# Minibinder mutations against an acidobacterial LEA-2 domain protein

The target was a late embryogenesis abundant protein, LEA-2 subgroup domain-containing, from an Acidobacteriota bacterium. The sequence used may represent one domain.

Target sequence: MHSSRQTRWWRRLGPVGLFVLGVTSLGSGCSPSIDIKEALEVTDITTGWYDVGLLEDGKAKLVPRISFRLHNVLEDNVSLVQLLGSFRLVLPDGTDDPEELGSATIRAIDLAGLEPGSTTIEFQMQSGLGYTGANQSRQEMMEHRLFQDAKLLLFAKHRSETWVKLGEYIIDRTLMLRGNLEN

Starting 72-residue minibinder: MRLAPDTEEDLATYRSLSPRQKRKVDRFVRRMEEALALDPADEGPTFGVYSEEPDDEGRRVRASILPEVVPN

In silico complex, binder last:
Amino acid sequence: MHSSRQTRWWRRLGPVGLFVLGVTSLGSGCSPSIDIKEALEVTDITTGWYDVGLLEDGKAKLVPRISFRLHNVLEDNVSLVQLLGSFRLVLPDGTDDPEELGSATIRAIDLAGLEPGSTTIEFQMQSGLGYTGANQSRQEMMEHRLFQDAKLLLFAKHRSETWVKLGEYIIDRTLMLRGNLEN
Amino acid sequence: MRLAPDTEEDLATYRSLSPRQKRKVDRFVRRMEEALALDPADEGPTFGVYSEEPDDEGRRVRASILPEVVPN
Repeated sequence: MHSSRQTRWWRRLGPVGLFVLGVTSLGSGCSPSIDIKEALEVTDITTGWYDVGLLEDGKAKLVPRISFRLHNVLEDNVSLVQLLGSFRLVLPDGTDDPEELGSATIRAIDLAGLEPGSTTIEFQMQSGLGYTGANQSRQEMMEHRLFQDAKLLLFAKHRSETWVKLGEYIIDRTLMLRGNLEN
Repeated sequence: MRLAPDTEEDLATYRSLSPRQKRKVDRFVRRMEEALALDPADEGPTFGVYSEEPDDEGRRVRASILPEVVPN
């Protein structure tokens, strides 16, 4: 009686064993981090000096601004990406101001992620600091000999990893207008 | 050479800024002063600093401050 029970259980369990095992020797175990700089391409870049369009004092107001999208160039989903943009003046000697003009942060890719080969919505960043003029056109301000150029330093953080620079973008001396109707 | 608010109205605006906002404006003005020192002319800049930075409580504060050149 007991040996026939063991034989039955033996047969039921015996044919279970063939698994496709292979890949454990391939894995690093600690899950390799994605090189976010290689994973994401910054596309559809537009830069310029944004006309804030002030109502009450009638003065021109220009702040440096960038818009762009992120494109996932990997064959894998990319999730949980934050962006930090740091606006810097370009000093007269051509070096970057070590002190930030302004910054912006964006949660660009949430937990759901960005599918392989997909592109995000358009993101926009601008400084809270810029120029004002009372008796000048916006173009005259940007052409003035004392008008200092700006650039954006763009950083990304994947999950809880460290910030990685994605790129640097000169802010063109081009007027950017407000809103959908103004474009 | 130094830059200061052009009018009493702009001076009052500057004085109304929080310490954090003043530091950011001051740094920007310093960069304008440095640029002026490297490329001086008869007159200083004809434009100024705009800020829409939040105050210490997170409230957006808009300020326009036009400079004038003042003696040391």

The site comprised the target's strand from Leu129 to Gly133, nearby hydrophobic residues such as Leu89 and Leu146, and loops carrying Asp97, Glu99 and Arg145. The binder met it mainly with helix 2, strand 2 and the loop between them.

All structures and outcomes here were computed by a model, not measured. Each mutant was compared with its parent, the best design up to that point.

## D10E and R31Q

The D10E/R31Q mutant ranked far worse than the starting design. In helix 2, binder Arg31 had lain against target Leu89 and formed a salt bridge with Asp97; neutral glutamine offered only a hydrogen bond to Asp97. In helix 1, Glu10 lost aspartate's salt bridge to target Lys59, and binder Arg27's bridge to Glu99 also vanished. Lost charge pairing probably contributed.

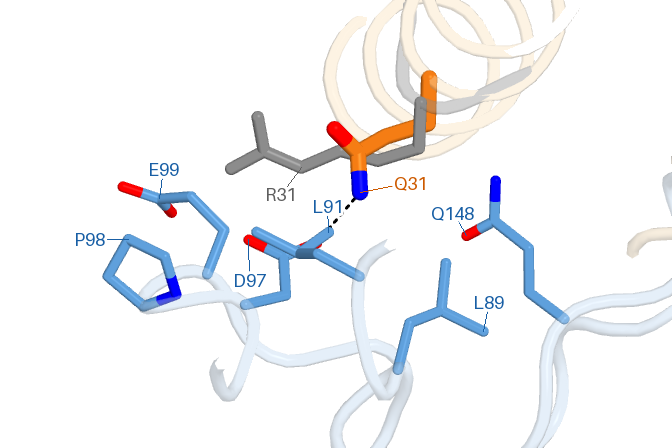
R31Q near target Leu89, Asp97 and Glu99, with the old side chain gray, the new one orange and target residues blue. Each close-up shows one of several predicted models, with close polar atoms joined by dashes; only those that persist from model to model count as bonds in the text.

## R27N and E53S

R27N with E53S was predicted to destabilize the complex greatly. Binder Asn27, in helix 2, hydrogen-bonded to target Asp97 but could not replace arginine's salt bridge with Glu99. In strand 2, the short Ser53 gave up glutamate's contacts with target Gly128 and Leu129. The binder also shifted position.

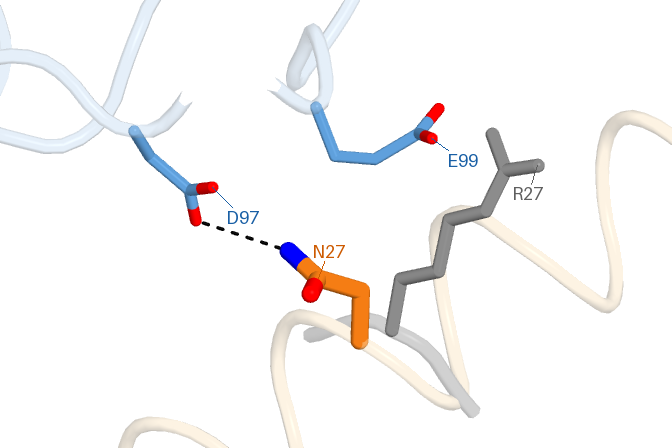
R27N beside target Asp97 and Glu99.

## A35L and E68R

The A35L/E68R mutant ranked better and became the parent. Binder Ala35, in helix 2, had only grazed target Pro92, Leu146 and Gln148, whereas leucine nestled against them, plausibly filling spare room. Binder Asp42 replaced Asp39 as the partner of target Arg145. Position 68, in strand 4, had no lasting target contact before or after, although its contribution was not tested separately.

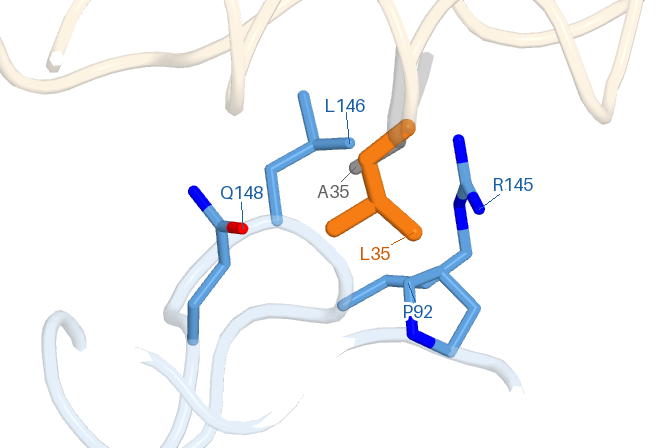
A35L among target Pro92, Arg145, Leu146 and Gln148.

## F28W and S51A

With F28W and S51A, the modelled interaction got weaker. From helix 2, binder Phe28 had covered target Leu89, Leu101, Gly130 and Tyr131. Tryptophan retained only Tyr131, suggesting that the larger ring fitted this patch poorly. Ala51, like serine, merely brushed target Gly128 and Leu129.

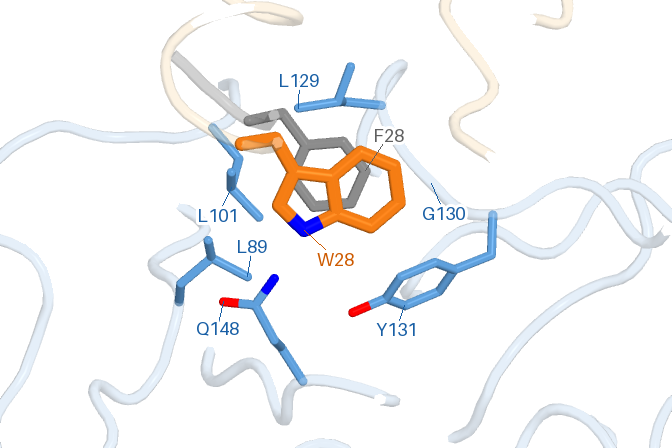
F28W with target Leu89, Leu101, Gly130 and Tyr131.

## G48Y and Y50E

G48Y with Y50E ranked far lower, and the model could not place the binder reliably. In the parent, binder Gly48 and Tyr50 paired strand 2, backbone to backbone, with target Thr132 and Gly130. The Tyr50 ring also lay against target Val52, Lys61, Val63 and Tyr131. A charge on that largely nonpolar surface, or added bulk at 48, could have disrupted the pairing.

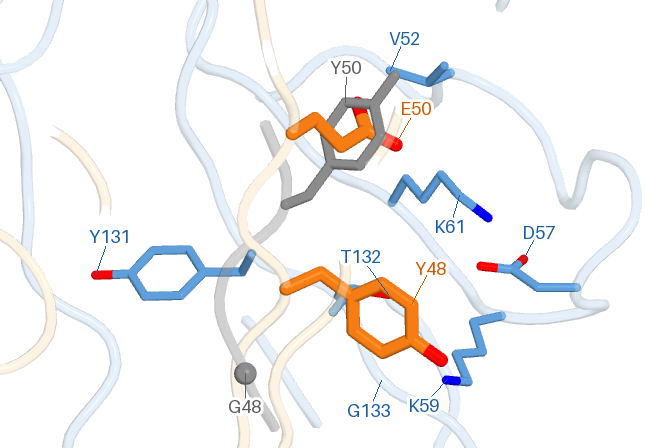
Y50E and G48Y laid onto the parent's pose, near target Val52, Lys61, Tyr131 and Thr132.

## R30L and L38Y

The R30L/L38Y pair was expected to hurt greatly. Both sat in binder helix 2. Leu38 had rested against target Pro92, a contact tyrosine lost, while neither residue at 30 engaged the target steadily. Binder Ser64 also lost its hydrogen bond to target Asp57. These modest changes did not readily explain so large a drop.

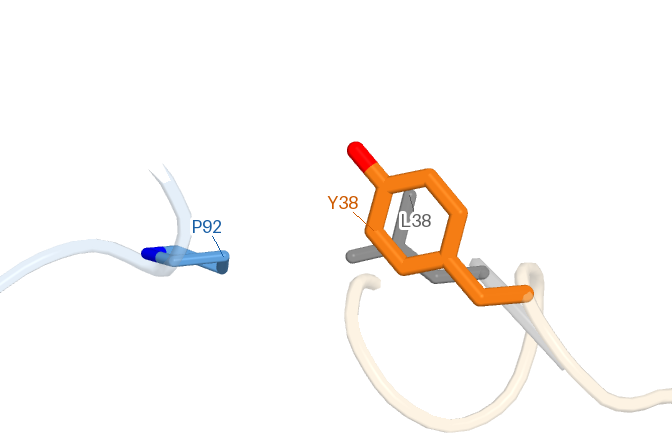
L38Y next to target Pro92.

## V25D and D42E

V25D and D42E together ranked far worse, leaving the binding pose uncertain. Binder Val25, in helix 2, had only skimmed target Leu129, while loop residue Asp42 formed a salt bridge with target Arg145. Glutamate preserved that charge, so putting an acid in place of hydrophobic valine was the likelier, though unproven, cause.

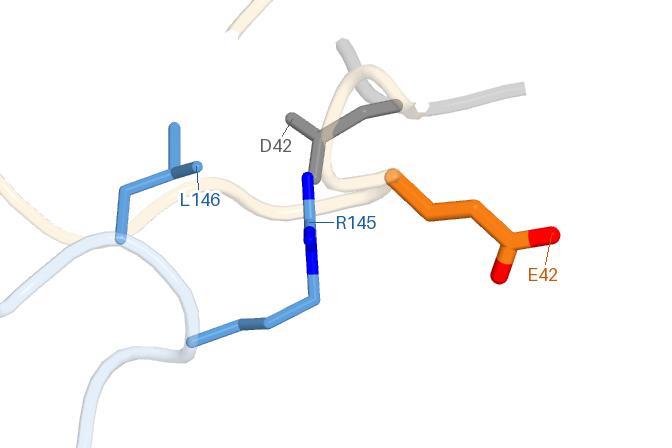
D42E laid onto the parent's pose, beside target Arg145 and Leu146.

## S51M and E52D

S51M with E52D was predicted to stabilize the complex, and both strand 2 mutations were carried forward. Binder Met51 reached target Leu129, which serine had hardly met. Asp52 kept the backbone pairing with target Gly128 but lost glutamate's hydrogen bond to Gln126. The new hydrophobic contact offered a plausible explanation, though neither mutation was tried alone.

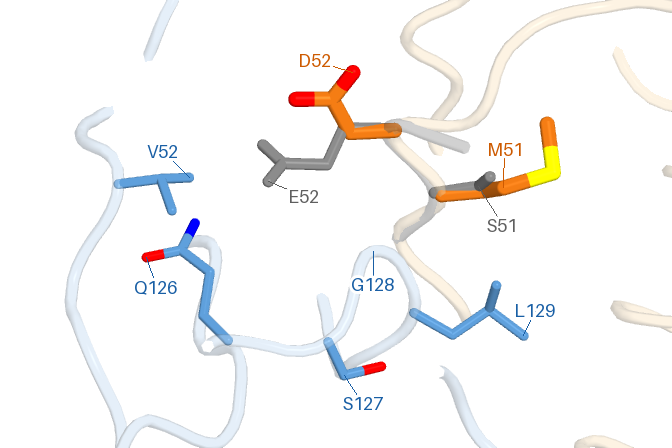
E52D and S51M alongside target Gln126, Gly128 and Leu129.

## F47W and I65F

The F47W/I65F mutant ranked far lower than the new parent. Binder Phe47 extended from a loop into a pocket of target Tyr131, Met141, His144, Leu146 and Phe147, and tryptophan touched the same residues. In strand 3, Phe65 remained as marginal to target Thr132 as isoleucine had been. The contacts left this result unexplained.

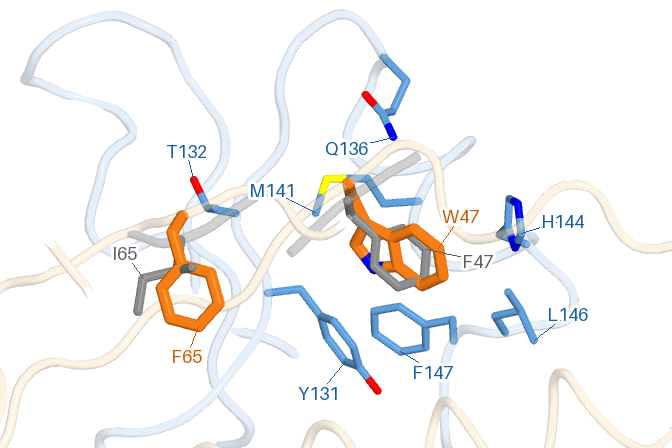
F47W and I65F with target Tyr131, Thr132, Met141, His144, Leu146 and Phe147.

## P45F and L66F

Combining P45F and L66F was expected to hurt severely, and no dependable pose emerged. In the parent's loops, Pro45 had contacted target Leu146, and Leu66 had contacted target Lys59 and Thr132. Proline restricts backbone motion, so its removal may have loosened the loop bearing Phe47; either new ring could also have caused crowding.

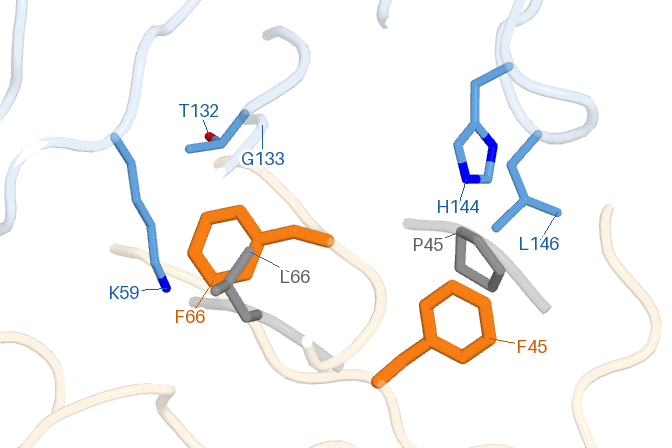
L66F and P45F near target Lys59, Thr132 and Leu146.

## F28Y and Y50F

For F28Y with Y50F, the modelled interaction got much weaker. Binder Tyr28 kept phenylalanine's contacts and added hydrogen bonds to target Leu129 and Gln148. Phe50 retained the strand pairing and most ring contacts, losing target Leu55. Burying a hydroxyl at 28 or removing one at 50 may have been costly, but the contacts gave no clear answer.

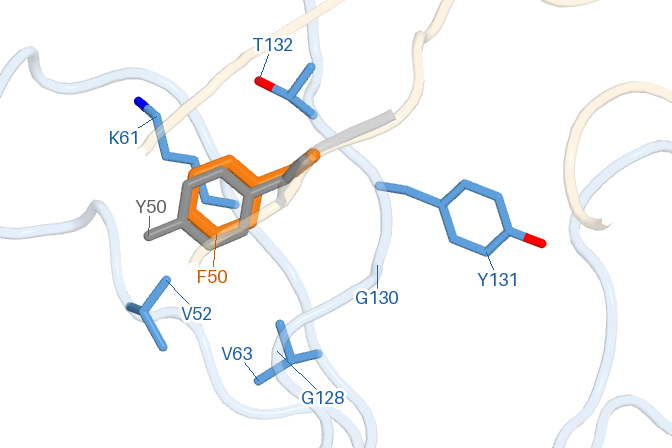
Y50F among target Val52, Lys61, Val63, Gly130 and Tyr131.

## L35R and E53L

The L35R/E53L mutant ranked about level with the parent, which was retained. Binder Arg35 lost target Leu146 but still met Pro92 and Gln148, perhaps because arginine's long nonpolar stem can partly mimic leucine. Leu53 lay against target Gly128 and Leu129 as glutamate had. Both positions seemed to tolerate another sizeable side chain, unless opposing effects cancelled.

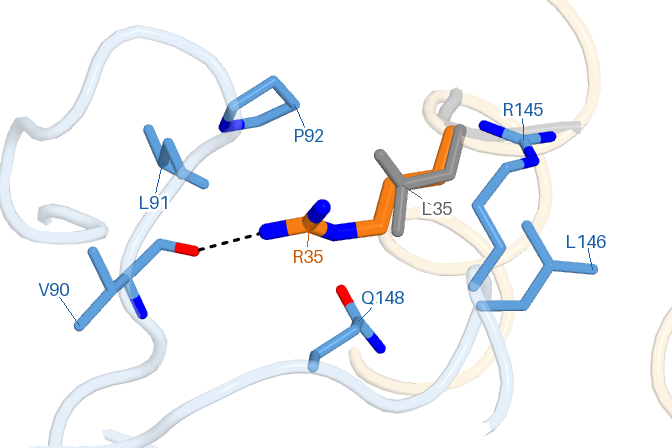
L35R near target Pro92, Arg145, Leu146 and Gln148.

## R27I and D52E

R27I with D52E ranked worse. Binder Ile27 still touched target Glu99 but could form no salt bridge. Restoring glutamate at binder position 52 preserved the backbone pairing with target Gly128. As with R27N, the drop was consistent with this acidic loop preferring a positive partner, although the reversal at 52 may have contributed.

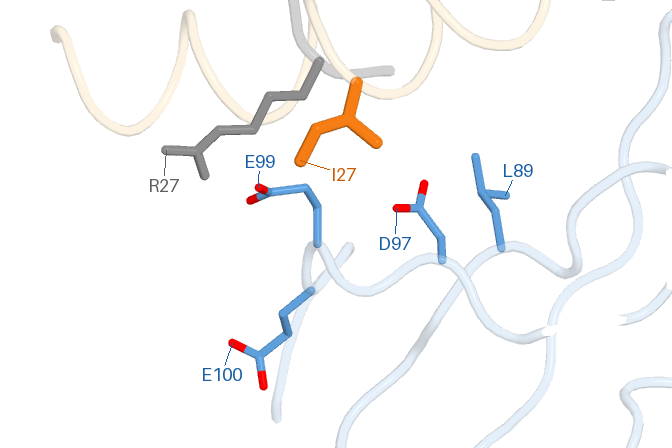
R27I facing target Leu89, Asp97 and Glu99.

## L35P and F47Y

L35P plus F47Y was predicted to destabilize the complex severely, and the binder's placement became unreliable. Proline lacks the backbone NH needed within a helix, so it may have distorted helix 2 where Leu35 had met target Pro92, Leu146 and Gln148. Tyrosine simultaneously added a polar group to the ring that had occupied the pocket by target Met141.

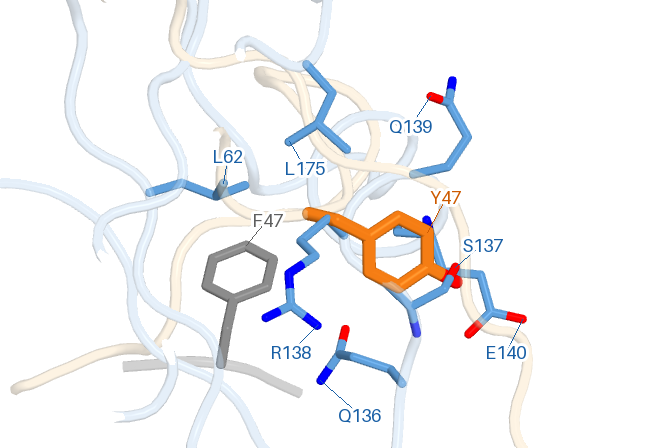
F47Y laid onto the parent's pose, with target Leu62, Gln136, Arg138 and Leu175.

## G48I and S64Q

The G48I/S64Q mutant ranked far lower. Binder Ile48 kept the backbone pairing with target Thr132. In strand 3, Gln64 retained serine's hydrogen bond to target Asp57 and added bonds to Lys61 and Thr132. However, binder Phe47 lost target Leu146, and Arg31 lost Leu89. Taken with G48Y, this suggested that bulk at 48 disturbed the surrounding fit.

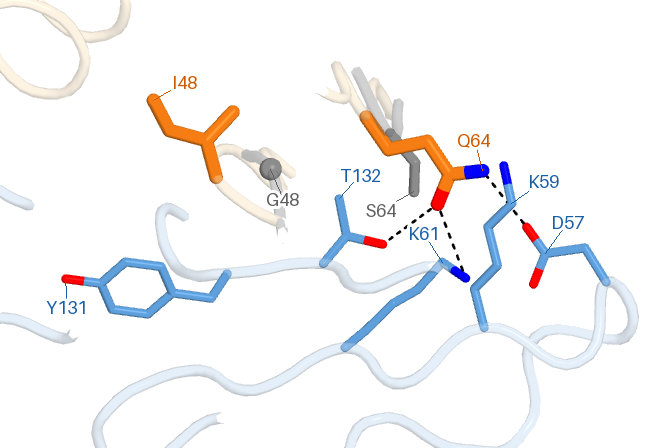
S64Q and G48I beside target Asp57, Lys61 and Thr132.

## F47Y and D52N

F47Y with D52N ranked far worse. Binder Tyr47 hydrogen-bonded to target His144 and the backbones of Leu146 and Phe147, but lost the nonpolar contacts with Met141 and Phe147. Asn52 maintained the backbone pairing with target Gly128. Both mutants containing F47Y fared poorly, suggesting that polar bonds were an inadequate substitute for hydrophobic packing here.

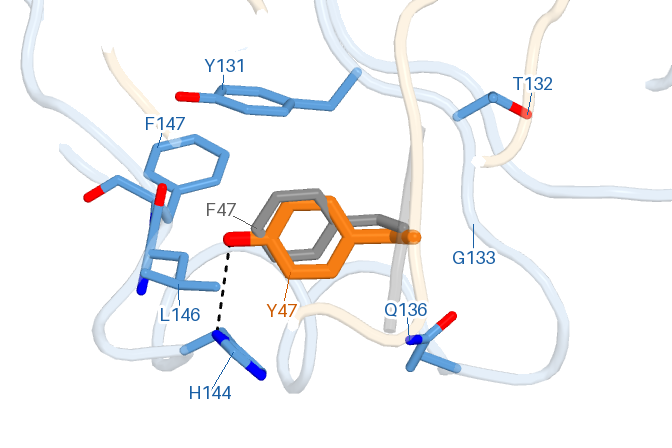
F47Y among target Tyr131, Gln136, His144, Leu146 and Phe147.

## F47S and V49L

With F47S and V49L, the modelled interaction got far weaker, and the pose could not be trusted. Small, polar serine could not fill the space that binder Phe47 had occupied between target Tyr131, Met141 and their neighbors. Binder Val49, in strand 2, had scarcely met target Gly130 and Thr132, making loss of the ring the more probable cause.

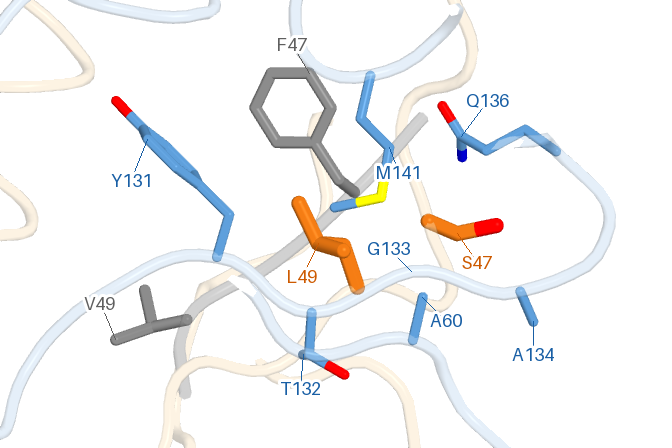
F47S and V49L laid onto the parent's pose, near target Tyr131, Thr132, Gln136 and Met141.

## R31H and L36I

The R31H/L36I pair was expected to hurt. Binder His31, shorter than arginine and usually neutral, exchanged the salt bridge to target Asp97 for a hydrogen bond and lost Leu89. Further along helix 2, Ile36 pressed against target Leu146, which leucine had only grazed. Echoing R31Q, the result suggested that arginine's length and charge both mattered.

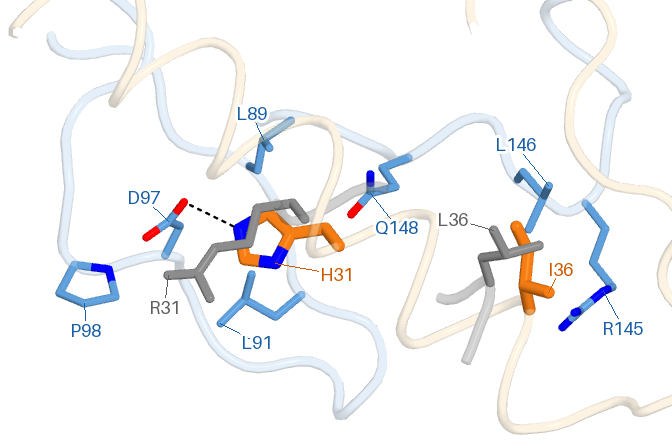
R31H and L36I with target Leu89, Leu91, Asp97 and Leu146.

## The best design and what this target favors

The best design carried A35L, S51M, E52D and E68R. It ranked better than the start, and its interface was predicted with confidence.

Final sequence: MRLAPDTEEDLATYRSLSPRQKRKVDRFVRRMEELLALDPADEGPTFGVYMDEPDDEGRRVRASILPRVVPN

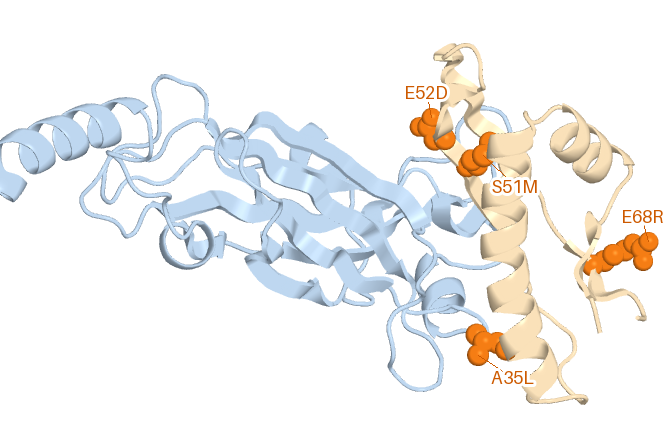
The final complex, with the target pale blue, the binder pale orange and side chains that differ from the start as orange spheres.

Because mutations came in pairs, preferences at individual positions remained inferences. The predictions favored a binder strand paired with target Gly128, Gly130 and Thr132, with glycine at binder position 48 and tyrosine at 50. Around it, they favored phenylalanine at 28 over target Leu89 and Leu101, and phenylalanine at 47 in the Tyr131/Met141/Phe147 pocket.

At the margins, the predictions favored binder arginines at 27 and 31 opposite target Glu99 and Asp97, and retained Asp42 opposite target Arg145. Gains accompanied longer hydrophobic side chains where small ones had hardly reached the target: Leu35 near Pro92, where arginine also seemed tolerated, and Met51 against Leu129.

They disfavored larger or more polar replacements for Phe28 and Phe47, bulk at 48, an acid at 25 or 50, proline within helix 2, and loss of the positive charge at 27 or 31, even when new hydrogen bonds appeared in exchange.